# A minibinder helix against eIF4G1 from Takifugu

The target was eukaryotic translation initiation factor 4 gamma 1 (eIF4G1) from Takifugu, possibly a single domain of it, and the starting design was a 72-residue minibinder. All structures and binding effects here are model predictions, and experiments might show something different.

Target sequence: MIRCVPGLYSGVKRVFVLSGGVYSLRTTELLQRVSLLKRYIEDDQKQLVVLNVVQQLVVHMDQPDGLLRMFFDVLLDEEVIQDETFFKWRSSTVAVTSVSNFFTWLQEANRPIK

Starting design: MEIIASEIVEKNGIKFLLELSKIKEKDSYLQSVYKVKDNGTFELLNEAENKNKKRANRKVIRFLNDYVAELQ

Co-folded model of the target and the binder:
Amino acid sequence: MIRCVPGLYSGVKRVFVLSGGVYSLRTTELLQRVSLLKRYIEDDQKQLVVLNVVQQLVVHMDQPDGLLRMFFDVLLDEEVIQDETFFKWRSSTVAVTSVSNFFTWLQEANRPIK
Amino acid sequence: MEIIASEIVEKNGIKFLLELSKIKEKDSYLQSVYKVKDNGTFELLNEAENKNKKRANRKVIRFLNDYVAELQ
Repeated sequence: MIRCVPGLYSGVKRVFVLSGGVYSLRTTELLQRVSLLKRYIEDDQKQLVVLNVVQQLVVHMDQPDGLLRMFFDVLLDEEVIQDETFFKWRSSTVAVTSVSNFFTWLQEANRPIK
Repeated sequence: MEIIASEIVEKNGIKFLLELSKIKEKDSYLQSVYKVKDNGTFELLNEAENKNKKRANRKVIRFLNDYVAELQ
């Protein structure tokens, strides 16, 4: 069991909005908090905690279509979470089909272009 | 602008051209993906410019994989 860092769960939850009974990601809110997240989660253990918290929240929100994938895209693009940490998370968790395409392209994108 | 790498990849029987170019005046990279048509011409599907070539490549590979997945 990974100990949740104080304030992280509630802070991450704030970037979601409920509309019409379905949760979605407020991408602009997440982007505004990127620099704070980067200062908070600077090692792979804290990065793994964030990925677990996001997954738990998405499960709690009844797994809206594409929500986990969209969050992962932002975390990767803004360098909040490192490539290696995403793969470490995948190997240490139960398979999550909603992000299987994310891992397929990330693995391909890390291949050098000849 | 100078092409510095290219590669043909095949997904679901469709050939795609990945092309990486250097834009010297901006000190940046342009990654492009084209669909290779049967008549030998190329149709531009997407491109991404970034100072970091890994980031430009990521955006285009993500697009291509989503594009191919949607065809199924």

The binder sat on the target mainly through one helix. Binder R58, I61, R62 and N65 packed on target W105, while N57 touched target A109 and I113. Salt bridges ran from binder K54 and R58 to target D83, R55 to target E79, R62 to target D73 and D77, and D66 to target R69. From the binder's first strand, E7 and K11 paired with target R111 and E108.

Each step mutated the working design, meaning the best so far, and was compared with it. All mutations were in the binder.

## The helix and the target's acidic residues

Step 1 made K54N, and interaction with the target was predicted to be disfavoured. The lysine had formed a salt bridge with target D83, which the shorter, neutral asparagine could not reproduce. That loss may have mattered, but the variant had no reliable pose in which to check.

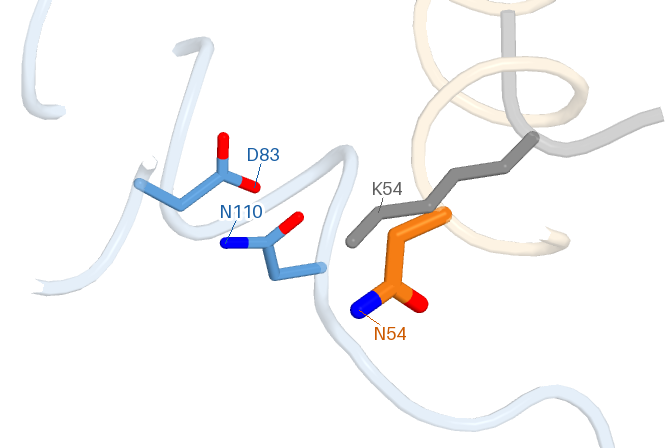
K54N beside target D83 and N110, with the old side chain gray, the new one orange and target residues blue, as in all close-ups. Throughout, dashed lines are the polar contacts of just the one model drawn; only those that persist from model to model count as bonds in the text.

When E7R and R58K were applied in step 2, modelled binding weakened. Binder E7 had paired with target R111, so arginine there risked repulsion. K58 kept the charge of R58 but lacked the flat guanidinium group of a side chain that had bridged to target D83 and packed on W105 and A109. With the pose uncertain, neither mutation could be singled out.

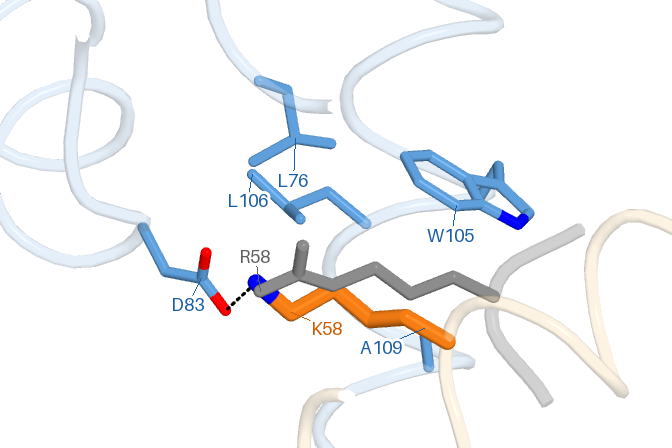
R58K with target L76, D83, W105, L106 and A109.

Step 3 introduced R62M, which diminished predicted binding. The arginine had packed on target D73 and W105 and formed salt bridges with D73 and D77, despite lying near the positive R69. Methionine offered a long, flexible chain without the charge. No dependable pose emerged, but the result suggested that the salt bridges outweighed the nearby repulsion.

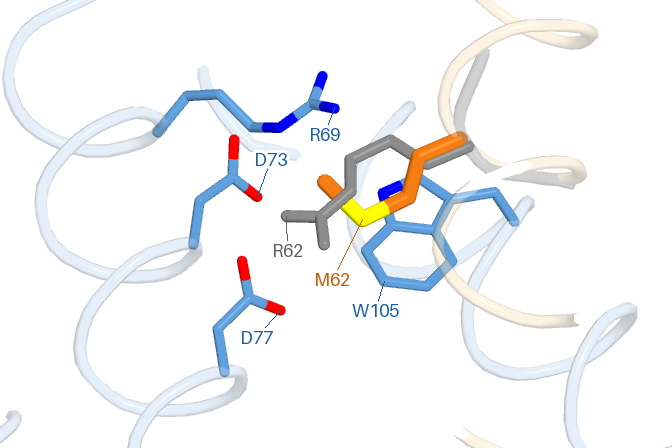
R62M laid onto the earlier design's pose, with target R69, D73, D77 and W105.

In step 4, the computed outcome of V9P with R62W was a loss, and the model could not settle on a pose. Binder V9 had only grazed target R111, but proline removes a backbone hydrogen-bond donor and may have disturbed the strand. Tryptophan, meanwhile, gave up the charge that had paired with target D73 and D77. Either could have been responsible.

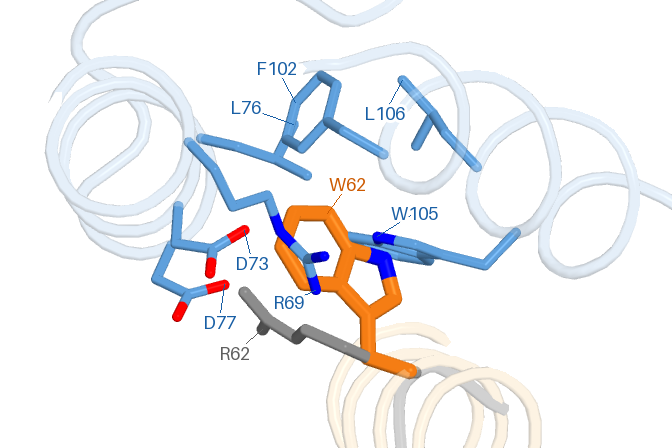
R62W laid onto the earlier design's pose, with target R69, D73, L76, D77, F102, W105 and L106.

## The helix face over target W105

Step 5 combined R58F and N65I, and interaction was predicted to be strongly favoured. F58 gave up the salt bridge to target D83 but still packed there, kept W105 and A109, and reached L76 and L106. I65 lost the asparagine's hydrogen bond to target E108 and packed on T104 and W105. Binder R55 also gained a hydrogen bond to the backbone of target L76.

Covering this largely hydrophobic patch was probably worth more than the polar contacts lost, although the credit belonged to the pair. Both mutations entered the working design.

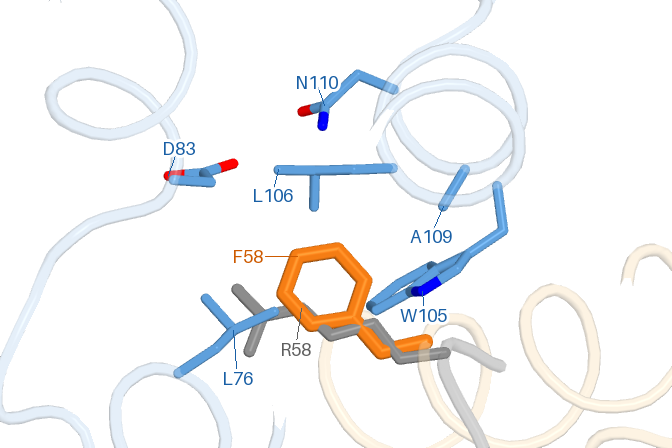
R58F with target L76, D83, W105, L106, A109 and N110.

With V9Y and K54H in step 6, modelled binding weakened sharply and no trustworthy pose remained. Tyrosine added bulk where binder V9 had scarcely met target R111. Histidine, usually neutral, was probably a poor substitute for the lysine paired with target D83. This agreed with K54N, though the tyrosine's share was unknown.

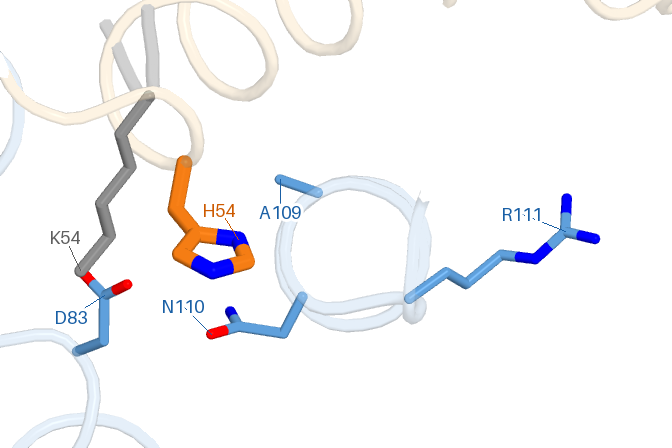
K54H with target D83, A109, N110 and R111.

Step 7 brought I61F and I65G, which enhanced predicted binding. F61 packed on the same target residues as the isoleucine, W105, E108 and A109, while G65 lost T104 and only brushed W105. Binder K54 left target D83 for a salt bridge with E84, and also packed on and hydrogen-bonded to N110. Binder K11 lost its salt bridge to target E108, and R55 its hydrogen bond to L76.

The broad ring may have covered the surface better, with glycine making room a helical turn away, but neither was tested alone. Both were carried forward.

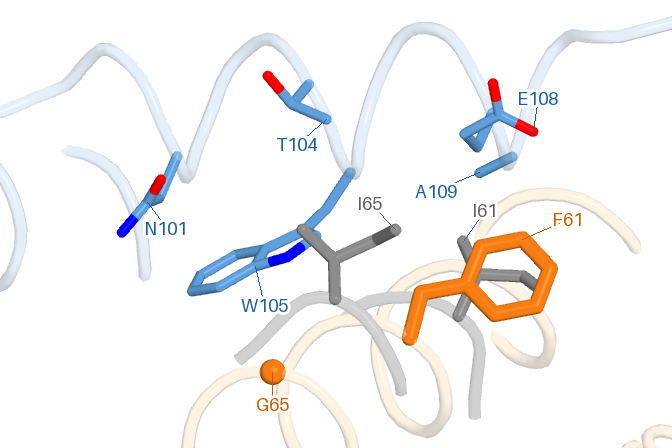
I61F and I65G with target N101, T104, W105, E108 and A109.

## The target's C-terminal loop and the binder's periphery

In step 8, the predicted outcome of N57R was an improvement. By then the asparagine only packed on target A109. Arginine kept that contact, reached I113, and hydrogen-bonded to the backbone of target E108, A109 and R111. Where a helix ends in a loop, backbone carbonyls are often left without partners, and a long side chain rich in donors seemed well suited to them. R57 joined the working design.

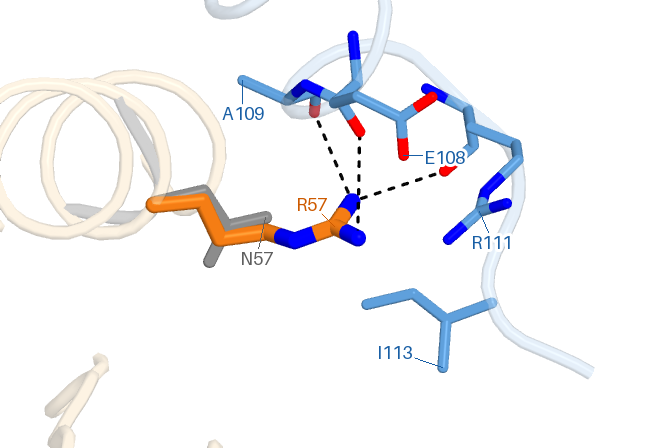
N57R with target E108, A109, R111 and I113.

Under the K53W and R55W variant of step 9, interaction was predicted to be strongly disfavoured. W53 packed on target I113, as the lysine had. R55 had been packing on target L76 and bridging to D83; tryptophan lost the bridge and lay on L76, D77 and E79.

Binder L20 reached target I113, and K11 and K54 regained their original salt bridges. However, packing was lost between binder K54 and target N110, R57 and target I113, and F58 and target F102. The large rings may have displaced their neighbours, and W55 had put an uncharged group among acids.

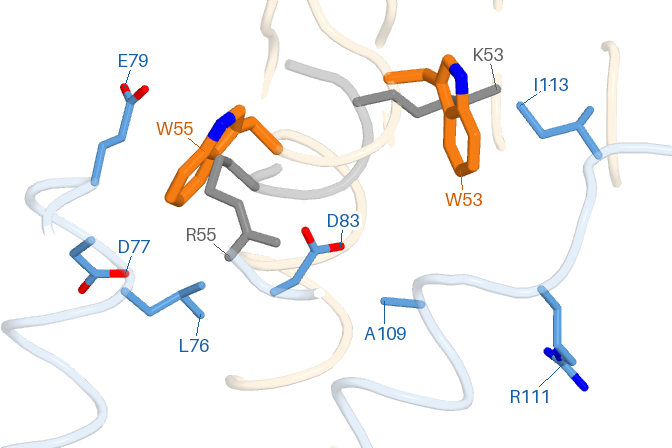
R55W and K53W with target L76, D77, E79, D83, A109, R111 and I113.

When V33L and Q72N were applied in step 10, computed binding weakened. Neither the strand position nor the terminal one touched the target consistently, before or after. Binder R57 lost its hydrogen bond to the backbone of target R111, but the contacts did not explain how these mutations caused that.

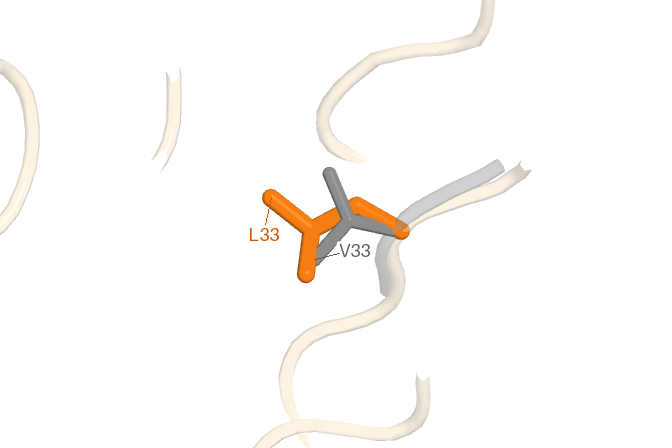
V33L, with no target residue close enough to be drawn.

Step 11 made R57H, which greatly diminished predicted binding. Histidine kept the packing and backbone hydrogen bond at target A109 but lost E108, R111 and I113, presumably for lack of reach and donors. Binder K54 also left target N110, and R55 left L76. Restored salt bridges from binder K11 to target E108 and K54 to target D83, plus F58 packing on D83, did not compensate.

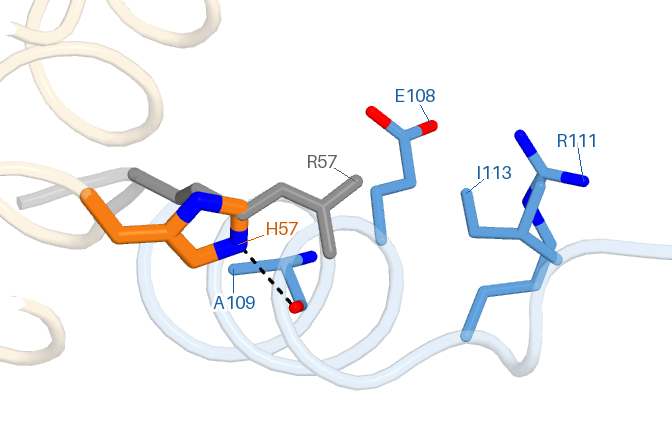
R57H with target E108, A109, R111 and I113.

The modelled outcome of E7N with R57E, in step 12, was a large loss. Position 7 had no lasting target contact with either residue, which pointed toward position 57 without proving it. Glutamate could not donate hydrogen bonds to backbone carbonyls and hardly reached target A109. Binder K11, K54 and R55 shifted much as in step 11, with R55 also hydrogen-bonding to the backbone of target D77.

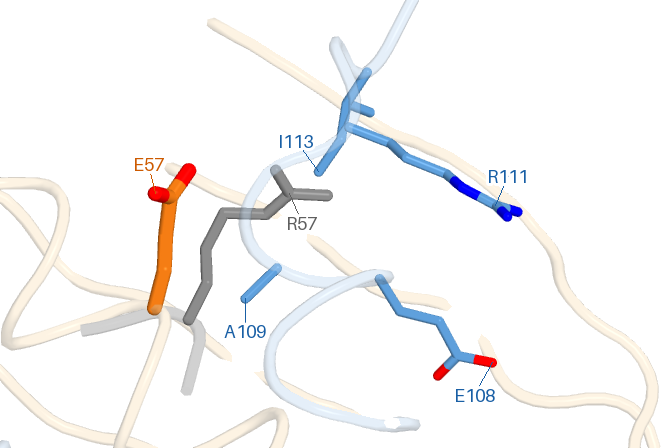
R57E with target E108, A109, R111 and I113.

## Along the length of the helix

Step 13 paired N52F with R62A, and interaction was predicted to be strongly disfavoured. The binder adopted a different pose. Its loop residue 52, which had grazed target E79, now packed on target M70, D73, V74 and D77. A62 retained none of the arginine's packing or salt bridges. Losing that anchor and exposing a new hydrophobic ring may both have encouraged the move.

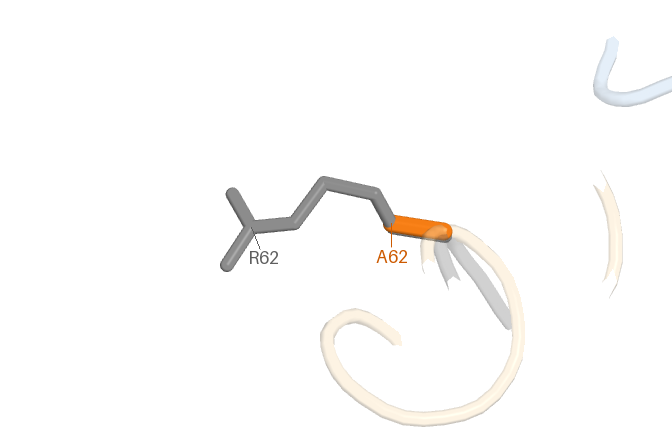
R62A, with the old binder laid onto the new pose and no target residue close enough to be drawn.

With K53Y and R57W in step 14, modelled binding weakened greatly. Y53 still packed on target I113, but W57 kept only the packing on A109 and none of the arginine's backbone hydrogen bonds. Binder R55 regained its hydrogen bond to target L76. Bulk appeared to be no substitute for well-placed donors, though the tyrosine may have contributed.

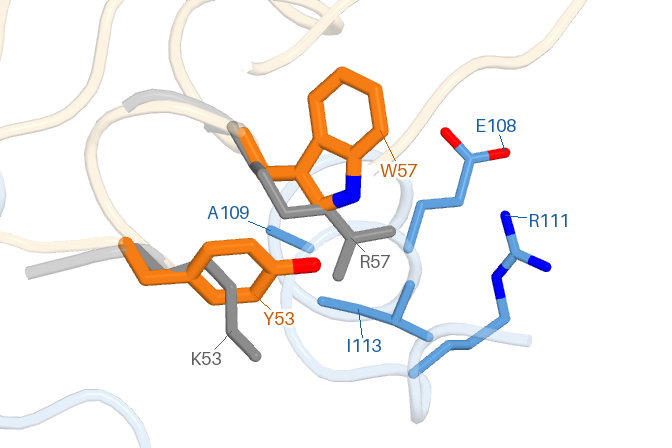
R57W and K53Y with target E108, A109, R111 and I113.

Step 15 introduced R57K, which diminished predicted binding. Lysine packed on target A109 but lost I113 and the backbone hydrogen bonds. Because the charge was unchanged, this suggested that the shape of arginine's guanidinium group, with its spread of donors, mattered too.

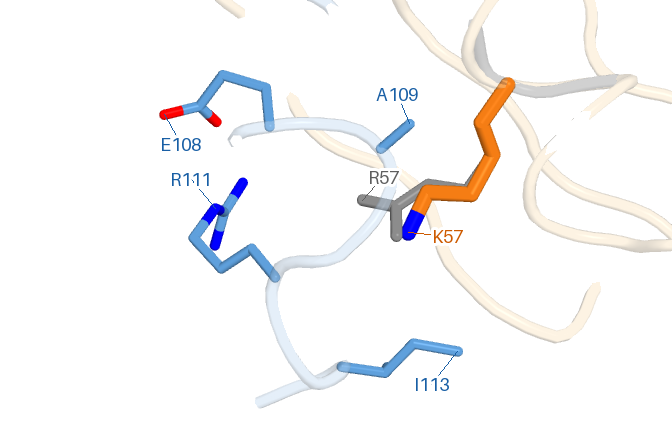
R57K with target E108, A109, R111 and I113.

In step 16, the computed outcome of R57Y with D66Y was a large loss. One tyrosine replaced the arginine that had gripped the target backbone, and the other removed the charge paired with target R69. The pose was unreliable, and their effects could not be separated.

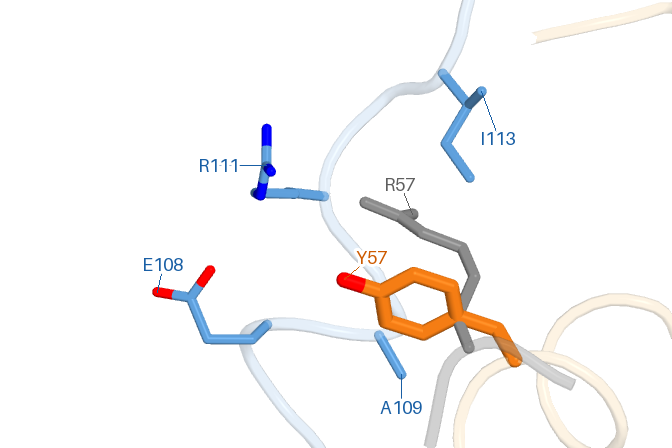
R57Y with target E108, A109, R111 and I113.

Step 17 tested R62W alone, and interaction was predicted to be strongly disfavoured, with no convincing pose. The arginine had packed on target R69, D73 and W105 and bridged to D73 and D77. Like methionine and alanine, tryptophan offered these acids no charge, the likeliest common explanation.

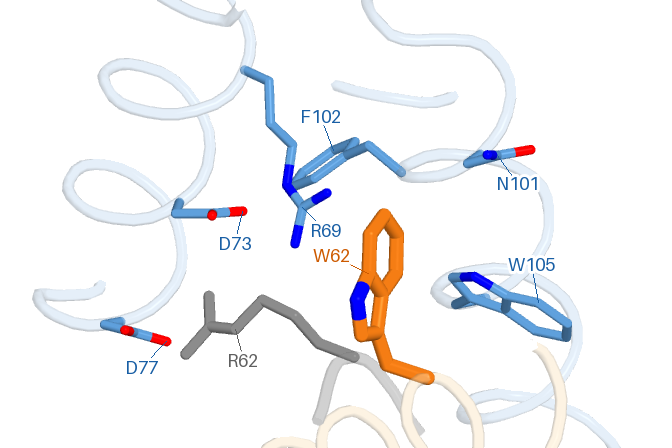
R62W with target R69, D73, D77, N101, F102 and W105.

When K59E and F61L were applied in step 18, modelled binding weakened sharply and the pose became uncertain. Binder K59 had barely reached target D77, but glutamate there risked repulsion. Leucine removed the ring that had packed on target W105, E108 and A109. Either change, or both, could have explained the result.

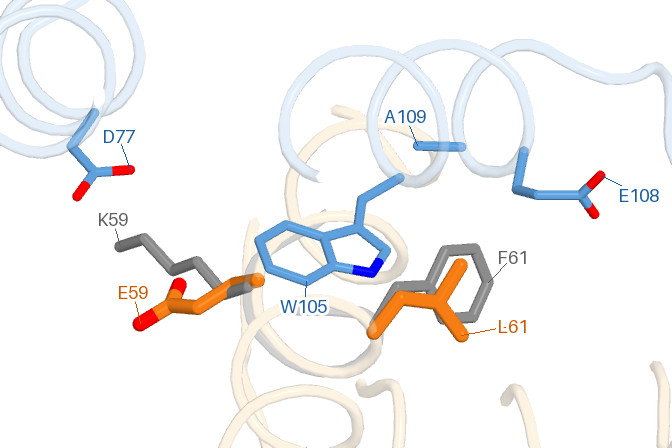
F61L and K59E laid onto the earlier design's pose, with target D77, W105, E108 and A109.

## The interface as a whole

The best design was the one from step 8. It differed from the start by N57R, R58F, I61F and N65G, had a confidently modelled interface, and was predicted to bind far better.

Final design: MEIIASEIVEKNGIKFLLELSKIKEKDSYLQSVYKVKDNGTFELLNEAENKNKKRARFKVFRFLGDYVAELQ

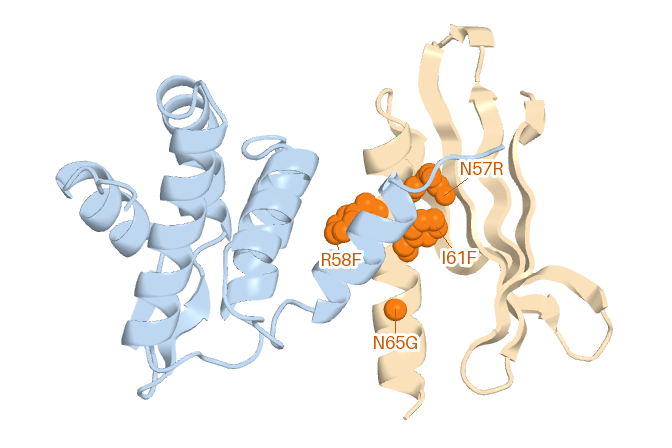
The final complex, with the target pale blue, the binder pale orange and side chains that differ from the start as orange spheres.

The predictions favoured a helix with an aromatic centre and charged edges. Binder F58 lay on target L76, F102, W105 and L106, and F61 on W105, E108 and A109, with glycine tolerated at 65, although each arrived with another mutation. The clearest preferences were for arginine at binder position 57, bonding to the backbone of target E108, A109 and R111, and at 62, pairing with target D73 and D77. Supporting contacts came from binder K53 on target I113, K54 on N110, R55 on L76 and D83, and D66 on R69.

The predictions argued against replacing either R57 or R62, even with lysine at 57. Less directly, they discouraged removing positive charge or adding negative charge near the target's acids, and placing large rings at the polar rim. Aromatic side chains were favoured where the target offered hydrophobic surface, and long polar ones where it offered carboxylates or backbone carbonyls.